The target is a thioesterase family protein from Paenibacillus: MMESTWEFKVRFGETDMAGIVYYPNFYQWMDSSTHEMLRQTSYPTTILSSIKKGFPLVEAQCKFYHSLRFDDEVQVISKVKDVKNKVVVIEHRFIKKEDQQVVAEGQETRVWVSFAEGNLKAEAIPDDLRQVFMK

The starting antibody Fv, with VH and VL each numbered sequentially: VH: EVQLVESGGGLVQPGRSLRLSCAASGFDFEVYAMHWVRQAPGKGLEWVSGISVLSDSIDYADSVKGRFTISRDNAKNSLYLQMNSLRAEDTALYYCAKRSFVEGGLPGPLDYWGQGTLVTVSS VL: DIQMTQSPSSLSASVGDRVTITCRASQSVGVFVNWFQHKPGKAPKLLIYGASNLQSGVPSRFSGSGSGTDFTLTISSLQPEDFATYYCQQNLELVRATFGQGTKLEIK

The predicted pose of the binder on its target:
């Protein structure tokens, strides 16, 4: 199954009044990590609209184990967990680089869609993309 | 056109069971998360239960946990709510609702709702 | 679990008035709050998603604002068809959809 790594540093604005990262930021980080994964395929997010396709997120969830703070360096390891006919499940592991602690684990479900007839329609993941996800 | 049609409501005595159905058409039901929301007479909207696209994440309001079971059959484009051990406080209009796709990395809103099916629990 | 508390429980207003309804979450939900309008005998109608985004087909007199724990729905110039019950709803969780208790808007 395809795997990718993305790294970032926690910004001050991503923390609450207690100096701790709050839940919605993990969801934005999962989304960013998935787009970085797609850059390694023939279907980077930047070209999808030009071929009248999309890969919208239909579900996301995240389980939090430990806090993150301003200026923490985080590695996100993203892995394809399952490939169905029209949907892919991607899991994410958030690791604080300082001590290699897993601070959160998340999951995204994305659906392959077409806009070709002016309507959004779910359809099968292209065979070449499927093969990359499954390698 | 998107349609959600609830059925299976009715009058039932306390302690009995009822199964609600929601028939979906006009969209690809299998790729959307689905929810049940209810409104008791004179009360506000109360979320009852939700089920993920793959049925691998399910949750319930505390008031119905252990008594109600949500399920889906993607081949039949149908959502279900099995309601056991019914109580008078379960009397409500029950809505089926669909989530839209995620925007901005988070779950989409409940953008389409059915008309509801009335459940009355009375002796 | 995330609790959503609306204020006020009800209010009376006249056509043309500016109306403000507030919603408070028990913990931060970022911008992930939706607003619904509900009229007797009809299904609830989505007005605002993601705190401030106007749903397609909703008049521009409706607006939303807020982030974190405090959110506001505003109707800039009340119309006769706007008398209804309004609900905020947290949208942070996929398989949960917690609603506020509702705000009934009545003709004065």
């Amino acid at each position: 199954m395809m795997e990718s790594t993305w790294e970032f540093k926690v910004r001050f604005g991503e923390t609450d009044m207690a100096g701790i990262v709050y839940y919605p930021n993990f969801y934005q980080w999962m989304d960013s990590s998935t787009h970085e994964m797609l850059r390694q395929t023939s279907y980077p997010t930047t070209i999808l609209s030009s071929i009248k396709k999309g890969f919208p997120l239909v579900e996301a969830q995240c389980k939090f184990y430990h806090s993150l703070r301003f200026d923490d360096e985080v590695q996100v390891i993203s892995k394809v967990k399952d490939v169905k006919n029209k949907v892919v499940v991607i899991e994410h592991r958030f690791i604080k680089k300082e001590d290699q602690q897993v601070v959160a684990e998340g999951q995204e479900t994305r659906v392959w869609v077409s806009f070709a007839e002016g309507n959004l329609k779910a359809e099968a993941i292209p065979d070449d993309l499927r093969q990359v996800f499954m390698k | 056109e998107v349609q959600l049609v609830e059925s299976g409501g009715g009058l039932v005595q306390p302690g009995r069971s009822l199964r609600l159905s929601c028939a979906a058409s006009g969209f690809d039901f299998e790729v959307y998360a689905m929810h049940w929301v209810r409104q008791a007479p004179g009360k506000g909207l109360e979320w009852v239960s939700g089920i993920s696209v793959l049925s691998d994440s399910i949750d319930y309001a505390d008031s119905v946990k252990g008594r109600f079971t949500i399920s889906r059959d993607n081949a039949k484009n149908s959502l279900y709510l099995q309601m056991n051990s019914l109580r008078a406080e379960d009397t409500a209009l029950y809505y089926c609702a669909k989530r839209s796709f995620v925007e901005g990395g988070l779950p989409g809103p409940l953008d389409y709702w059915g008309q509801g099916t009335l459940v009355t629990v009375s002796s | 679990d995330i609790q959503m508390t609306q204020s006020p429980s009800s209010l009376s207003a006249s056509v043309g008035d500016r109306v403000t309804i507030t919603c408070r979450a028990s913990q931060s939900v970022g911008v992930f709050v939706n607003w619904f309008q509900h009229k007797p005998g009809k299904a609830p109608k989505l007005l605002i998603y993601g705190a401030s985004n106007l749903q397609s087909g909703v008049p521009s007199r409706f607006s939303g604002s807020g982030s974190g724990t405090d959110f506001t729905l505003t109707i800039s110039s009340l119309q006769p068809e706007d008398f209804a019950t309004y609900y905020c709803q947290q949208n942070l969780e996929l398989v949960r959809a917690t609603f506020g208790q509702g705000t009934k808007l009545e003709i004065k």

All structures here are computed, and every verdict on binding is a prediction from a modeled interface score, not a measurement.

Round 1 changes S to L at VH position 52, in CDR-H2, and the variant is far inferior to the starting template by the score. The serine only grazes E59, on a target strand, and with leucine the complex cannot be modeled reliably. A bulkier, nonpolar side chain probably fits poorly beside that carboxylate.

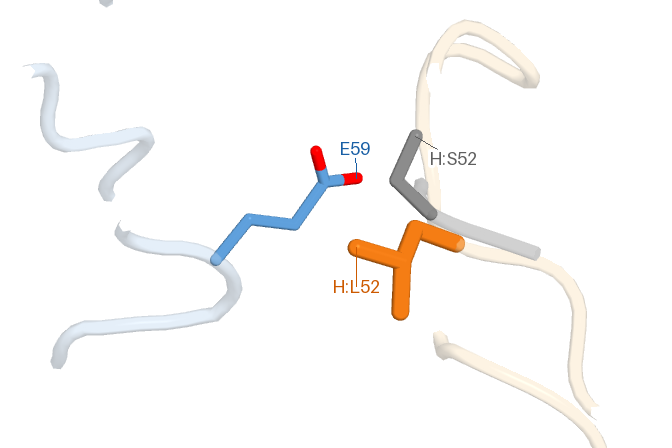
S to L at VH position 52 beside target E59, with the old side chain gray, the new one orange and target residues blue. Here and below, any dashes link polar atoms that lie close in one sampled model; the text goes by what most predictions agree on, which may be fewer bonds.

Round 2 pairs S to Y at VH position 52 with V to E at VH position 102, in CDR-H3. The score rates it inferior. The tyrosine packs against target E59, and VL L94 picks up target A60. VH E102 keeps the valine's packing and backbone-to-backbone hydrogen bond with target L57. These contacts do not explain the decline, though adding an acid near E59 may be costly.

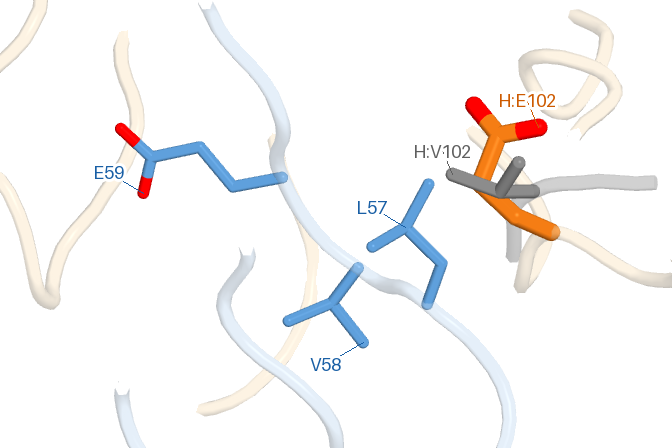
V to E at VH position 102, with target L57, V58 and E59.

In round 3, V to W at VH position 53 comes with L to F at VH position 106, giving a far inferior score. In the template, VH V53 lies against target E59 and hydrogen-bonds to it through the backbone, while VH L106 brushes target L57. The variant has no dependable pose. Either aromatic ring could be too large for its site.

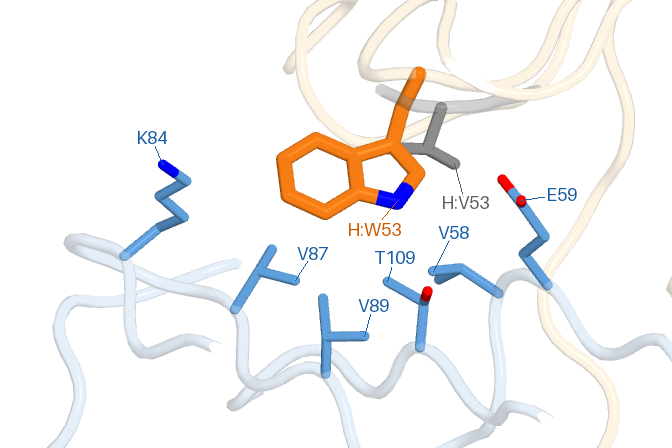
V to W at VH position 53, with target V58, E59, K84, V87, V89 and T109.

Round 4 makes one edit in CDR-L1, G to R at VL position 30, and proves far inferior by the score. The glycine just reaches P24 on a target helix, and with arginine the binder finds no convincing placement. The loop may need glycine's flexibility or its lack of bulk.

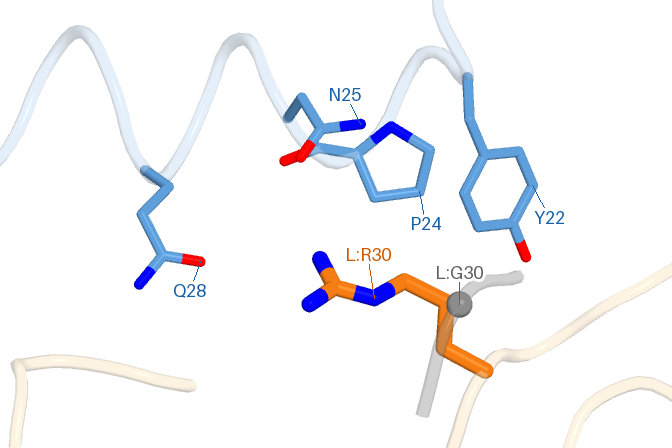
G to R at VL position 30, near target Y22, P24, N25 and Q28.

Round 5 combines S to Q at VH position 52 with P to I at VH position 107. By the score, the pair is inferior. The glutamine rests on target E59, and the isoleucine reaches target L57 where proline had no stable contact. VH V53 also gains target V58. However, VH D28 gives up its packing and hydrogen bond with target A122 for a salt bridge to target K86, an exchange that may outweigh the added packing.

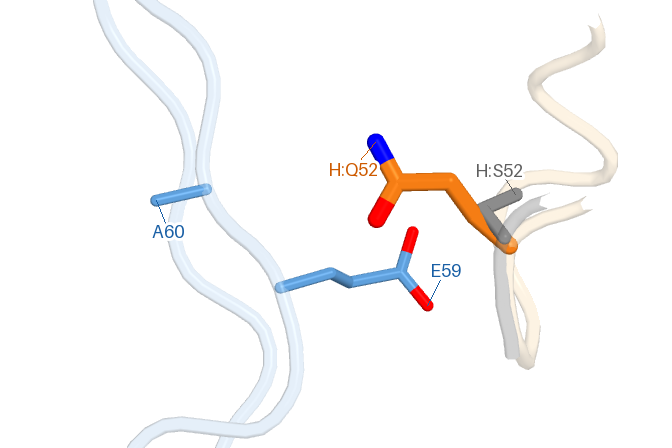
S to Q at VH position 52, with target E59 and A60.

Round 6 tests V to K at VH position 53 alone, and the result is far inferior by the score. The valine's contacts with target E59 give way to an uncertain pose. A lysine might seem a natural partner for that glutamate, but the site appears to suit a compact nonpolar group better than a long charged one.

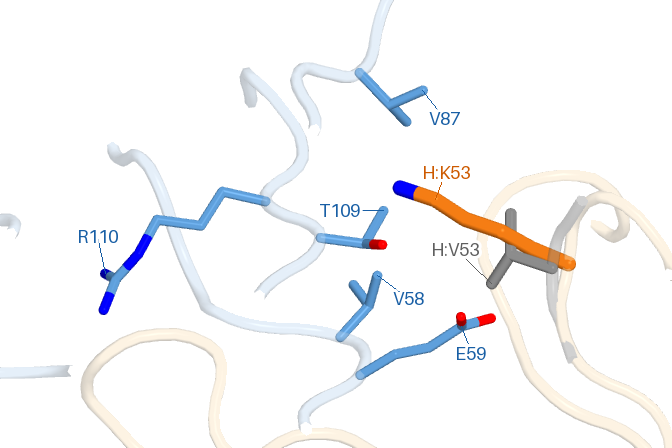
V to K at VH position 53, laid onto the template's pose, with target V58, E59, V87, T109 and R110.

With G to Q at VH position 105, round 7 scores as inferior to the template. The glycine in CDR-H3 skims target Y27, D31 and L57, whereas the glutamine holds no lasting contact. VH D28 gains a salt bridge to target K86, but VL F32 comes off target P24. Effects in other loops suggest that the edit shifts how the binder sits.

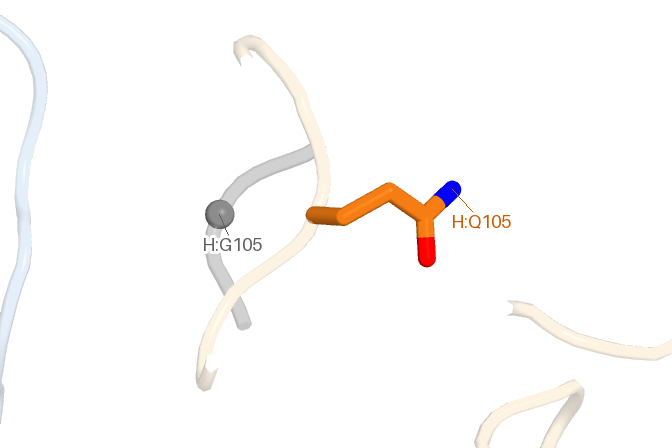
G to Q at VH position 105, with the old binder laid onto the new pose and no target residue close enough to draw.

Round 8 brings V to R at VH position 53, V to H at VH position 102 and S to G at VL position 28. The score puts the combination far below the template. No trustworthy pose remains to show the valines' former contacts with target E59 and L57, and the serine had no steady partner to lose. The arginine is a likely culprit, given round 6, but it is not isolated.

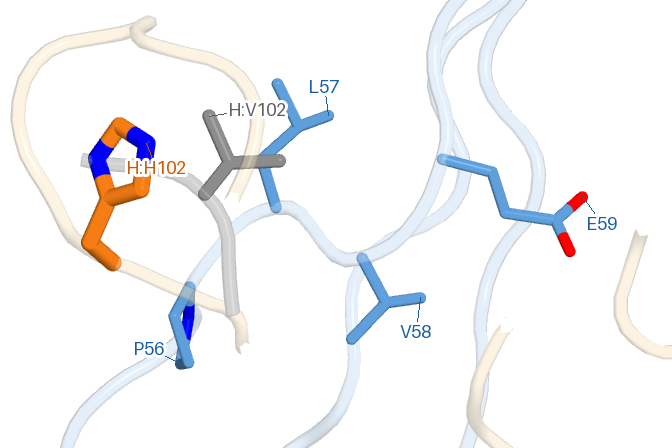
V to H at VH position 102, with target P56, L57, V58 and E59.

Round 9 edits each VH loop, with D to Y at position 28, L to P at position 54 and F to Y at position 101, and is far inferior by the score. In the template, VH D28 hydrogen-bonds to the backbone of target A122, VH L54 leans on target K84, and VH F101 sits among target P56, V58, V111, V113 and L120. The variant cannot be placed with confidence. Losing the hydrogen bond, kinking CDR-H2 or burying a hydroxyl could each be responsible.

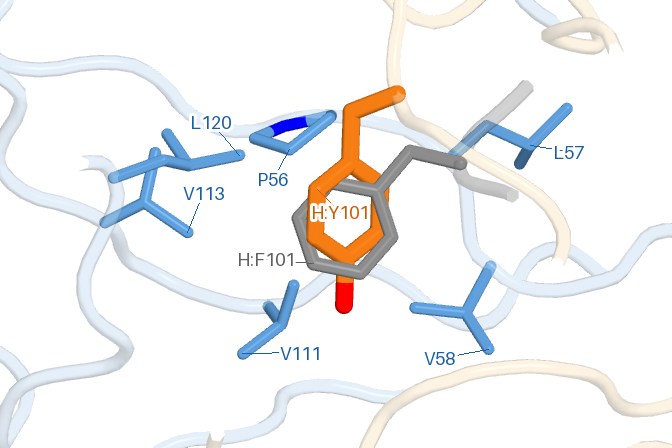
F to Y at VH position 101, with target P56, L57, V58, V111, V113 and L120.

Round 10 joins A to Y at VH position 33 with G to T at VL position 30. This too earns a far inferior score. The original residues lightly touch target E59 and P24 respectively, and enlarging both leaves the pose unresolved. Slight contact may signal a tight space here, although the two effects cannot be separated.

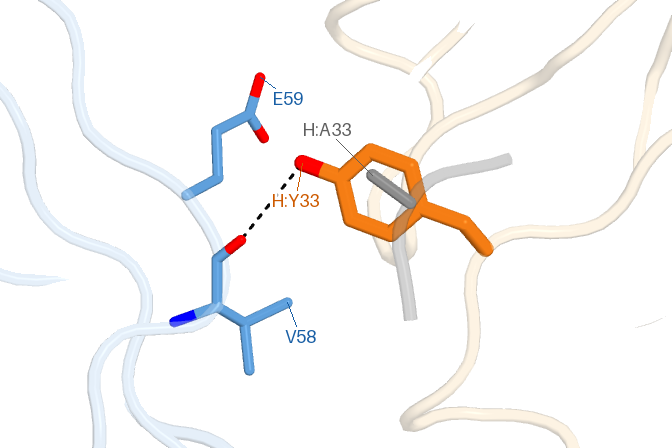
A to Y at VH position 33, beside target V58 and E59.

Round 11 makes three VH edits: V to A at position 53, D to E at position 56 and L to H at position 106. The outcome is inferior by the score. The alanine keeps only a faint touch on target E59, without the valine's hydrogen bond. VH D56 had grazed target Q107, but the longer glutamate comes close to the like charge of E59. The histidine moves from the leucine's spot near target L57 onto target P24. VH S52 and S57 gain hydrogen bonds to target E59 and Q61, while VH V31 leaves target A122. Lost packing and repulsion plausibly outweigh the gains.

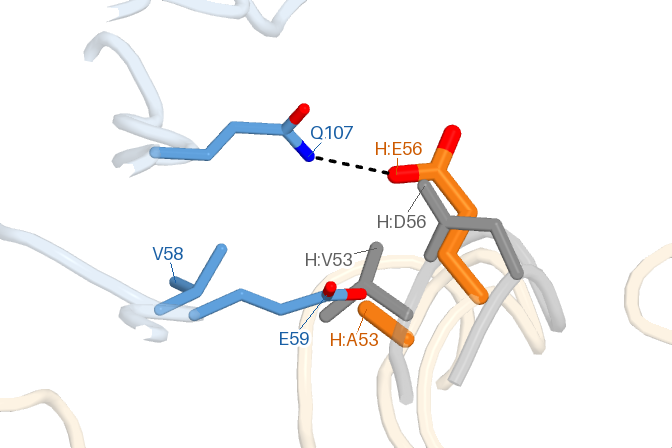
D to E at VH position 56 and V to A at VH position 53, with target V58, E59 and Q107.

In round 12, the edits are E to R at VH position 30 and F to M at VH position 101, and the score is far inferior. The glutamate formed a salt bridge with target K86, and the phenylalanine filled the nonpolar patch around target V58 and V111. No reliable pose emerges. Arginine would be expected to repel K86, and methionine lacks a ring's broad surface, so both may contribute.

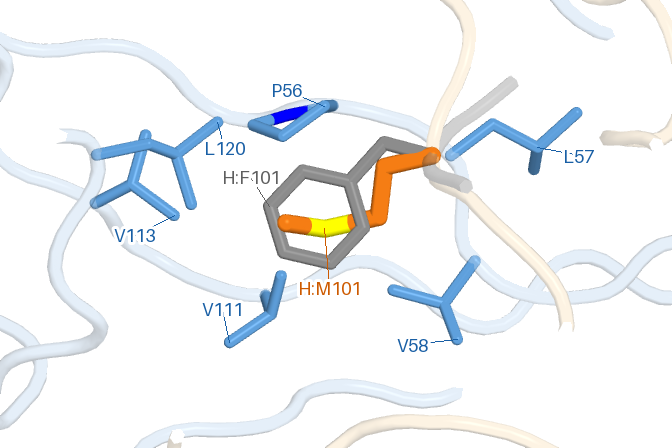
F to M at VH position 101, with target P56, L57, V58, V111, V113 and L120.

Round 13 changes S to K at VH position 57, in CDR-H2. It is superior by the score and becomes the template. The serine grazed target Q61, and the lysine lightly touches both Q61 and target Q107. So small a change in contacts hardly explains the gain. A positive charge may help offset the nearby acids, VH D56 and target E59, though no salt bridge to the target appears.

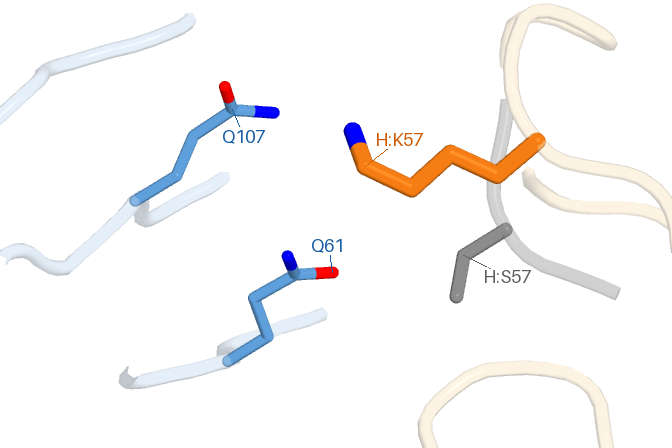
S to K at VH position 57, with target Q61 and Q107.

Round 14 takes V to K at VH position 53 together with V to M at VH position 102, and falls far below the new template by the score. Both valines pack against target E59, and VH V102 also holds target L57. The variant's placement is uncertain. Since the lysine alone did the same in round 6, little can be concluded about methionine.

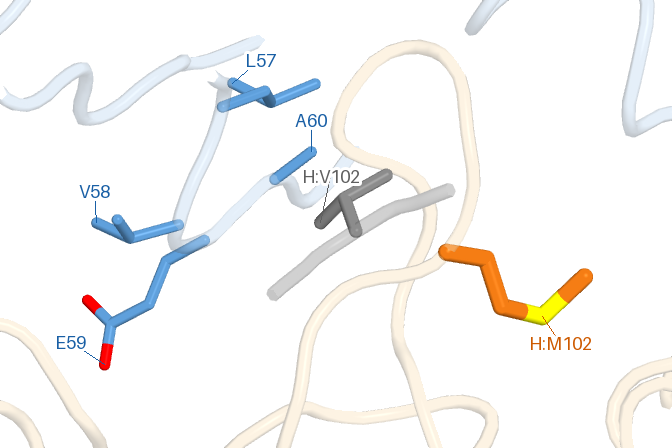
V to M at VH position 102, laid onto the template's pose, with target L57, V58, E59 and A60.

Round 15 combines F to L at VH position 101, G to T at VH position 105 and L to I at VL position 94. The score judges it inferior. The leucine retains target V58, V111 and L120 but loses P56. The threonine presses on target D31, where glycine skimmed target P24, Y27 and Q28. The isoleucine keeps target E59 and trades Q61 for A60. VH V53 gains target V58, but VH V102 slips off E59 and VH D56 nears its negative charge. Thinner coverage of the nonpolar patch and that repulsion are both possible causes.

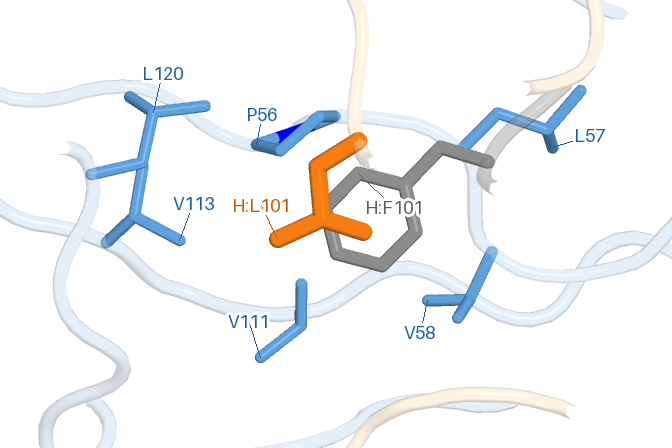
F to L at VH position 101, with target P56, L57, V58, V111, V113 and L120.

Round 16 introduces S to A at VH position 100 and P to L at VH position 107. Superior by the score, the pair is carried into the template. The alanine brushes target V58 just as serine did. The leucine packs against target Y27 and A60, spanning a helix and a strand where proline had no steady contact. That nonpolar packing is the likelier source of the gain, though neither edit is tested alone. Isoleucine in round 5 met target L57 instead, so side-chain shape may matter.

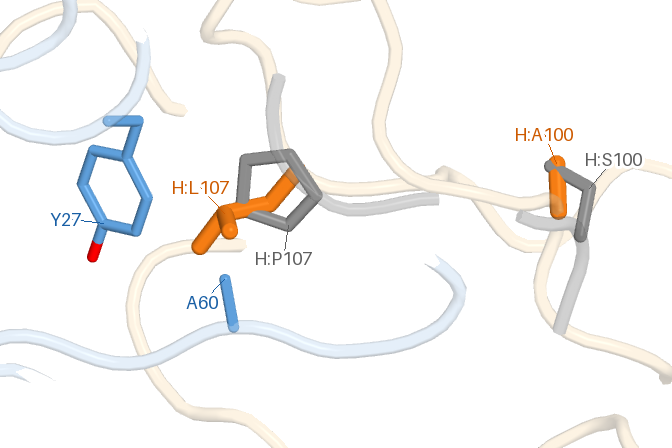
P to L at VH position 107 and S to A at VH position 100, with target Y27 and A60.

Round 17 makes three VH edits, E to D at position 30, A to G at position 33 and F to W at position 101. The variant scores as superior and takes over as the template. The aspartate preserves the salt bridge to target K86, and VH V31 now packs on that lysine in place of the glutamate. The tryptophan adds target V113 to the template's contacts with P56, V58, V111 and L120. Glycine, like alanine, only grazes target E59, but it may make room for the new salt bridge between VH R99 and E59. The three edits share the credit.

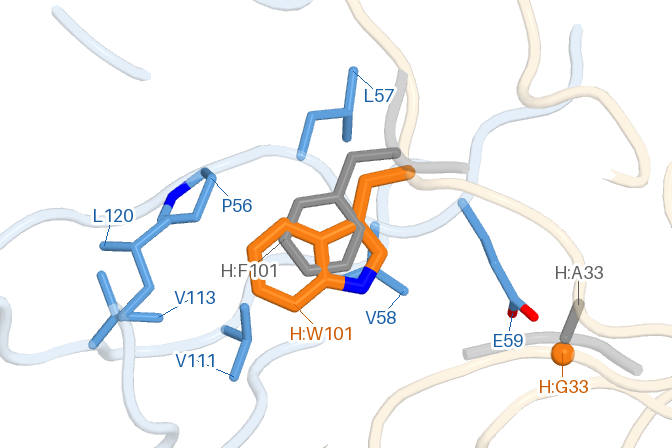
F to W at VH position 101 and A to G at VH position 33, with target P56, L57, V58, E59, V111, V113 and L120.

The round 17 design is the best overall, far superior to the start by the score and with a confidently predicted interface. It carries VH D30, G33, K57, A100, W101 and L107, with VL unchanged: VH: EVQLVESGGGLVQPGRSLRLSCAASGFDFDVYGMHWVRQAPGKGLEWVSGISVLSDKIDYADSVKGRFTISRDNAKNSLYLQMNSLRAEDTALYYCAKRAWVEGGLLGPLDYWGQGTLVTVSS VL: DIQMTQSPSSLSASVGDRVTITCRASQSVGVFVNWFQHKPGKAPKLLIYGASNLQSGVPSRFSGSGSGTDFTLTISSLQPEDFATYYCQQNLELVRATFGQGTKLEIK

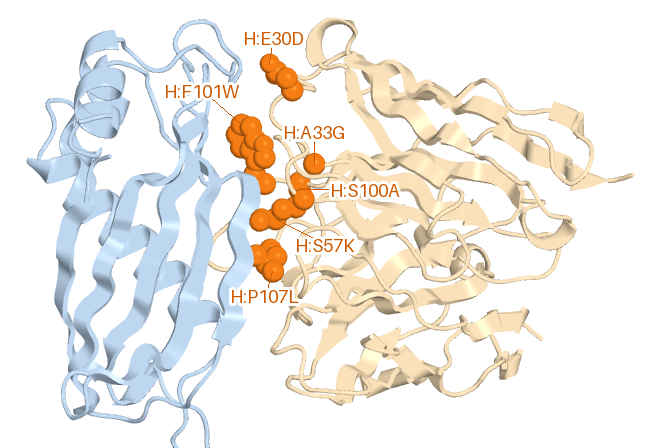
The whole final complex, with the target pale blue, the binder pale orange and side chains that differ from the start as orange spheres.

The predictions favor a large aromatic side chain at VH position 101, over the target's nonpolar patch of P56, V58, V111, V113 and L120. Tryptophan serves in the best design, whereas tyrosine, methionine and leucine appear only in inferior combinations. Alongside it, VH V102 pairs with the backbone of target L57, and VH L107 covers target Y27 and A60. Hydrophobic VL V31 and F32 rest on target Y22, P24 and Y27.

Target E59 is the polar center of the site. The models favor compact nonpolar packing around it from VH V53, VH V102 and VL L94, with the countercharge supplied by VH R99. At the edges, they favor a lysine at VH position 57 against target Q61, an acid at VH position 30 for target K86, and VH D28 and V31 on target A122, with VH L54 against target K84 and V87.

The predictions argue against replacing VH V53, enlarging VH position 33 or 52, or giving up the glycines at VH position 105 and VL position 30. They also discourage acids reaching toward target E59 and positive charge facing target K86. Several of these cautions rest on combined edits, and the firmest come from single edits at VH positions 52, 53 and 105 and VL position 30.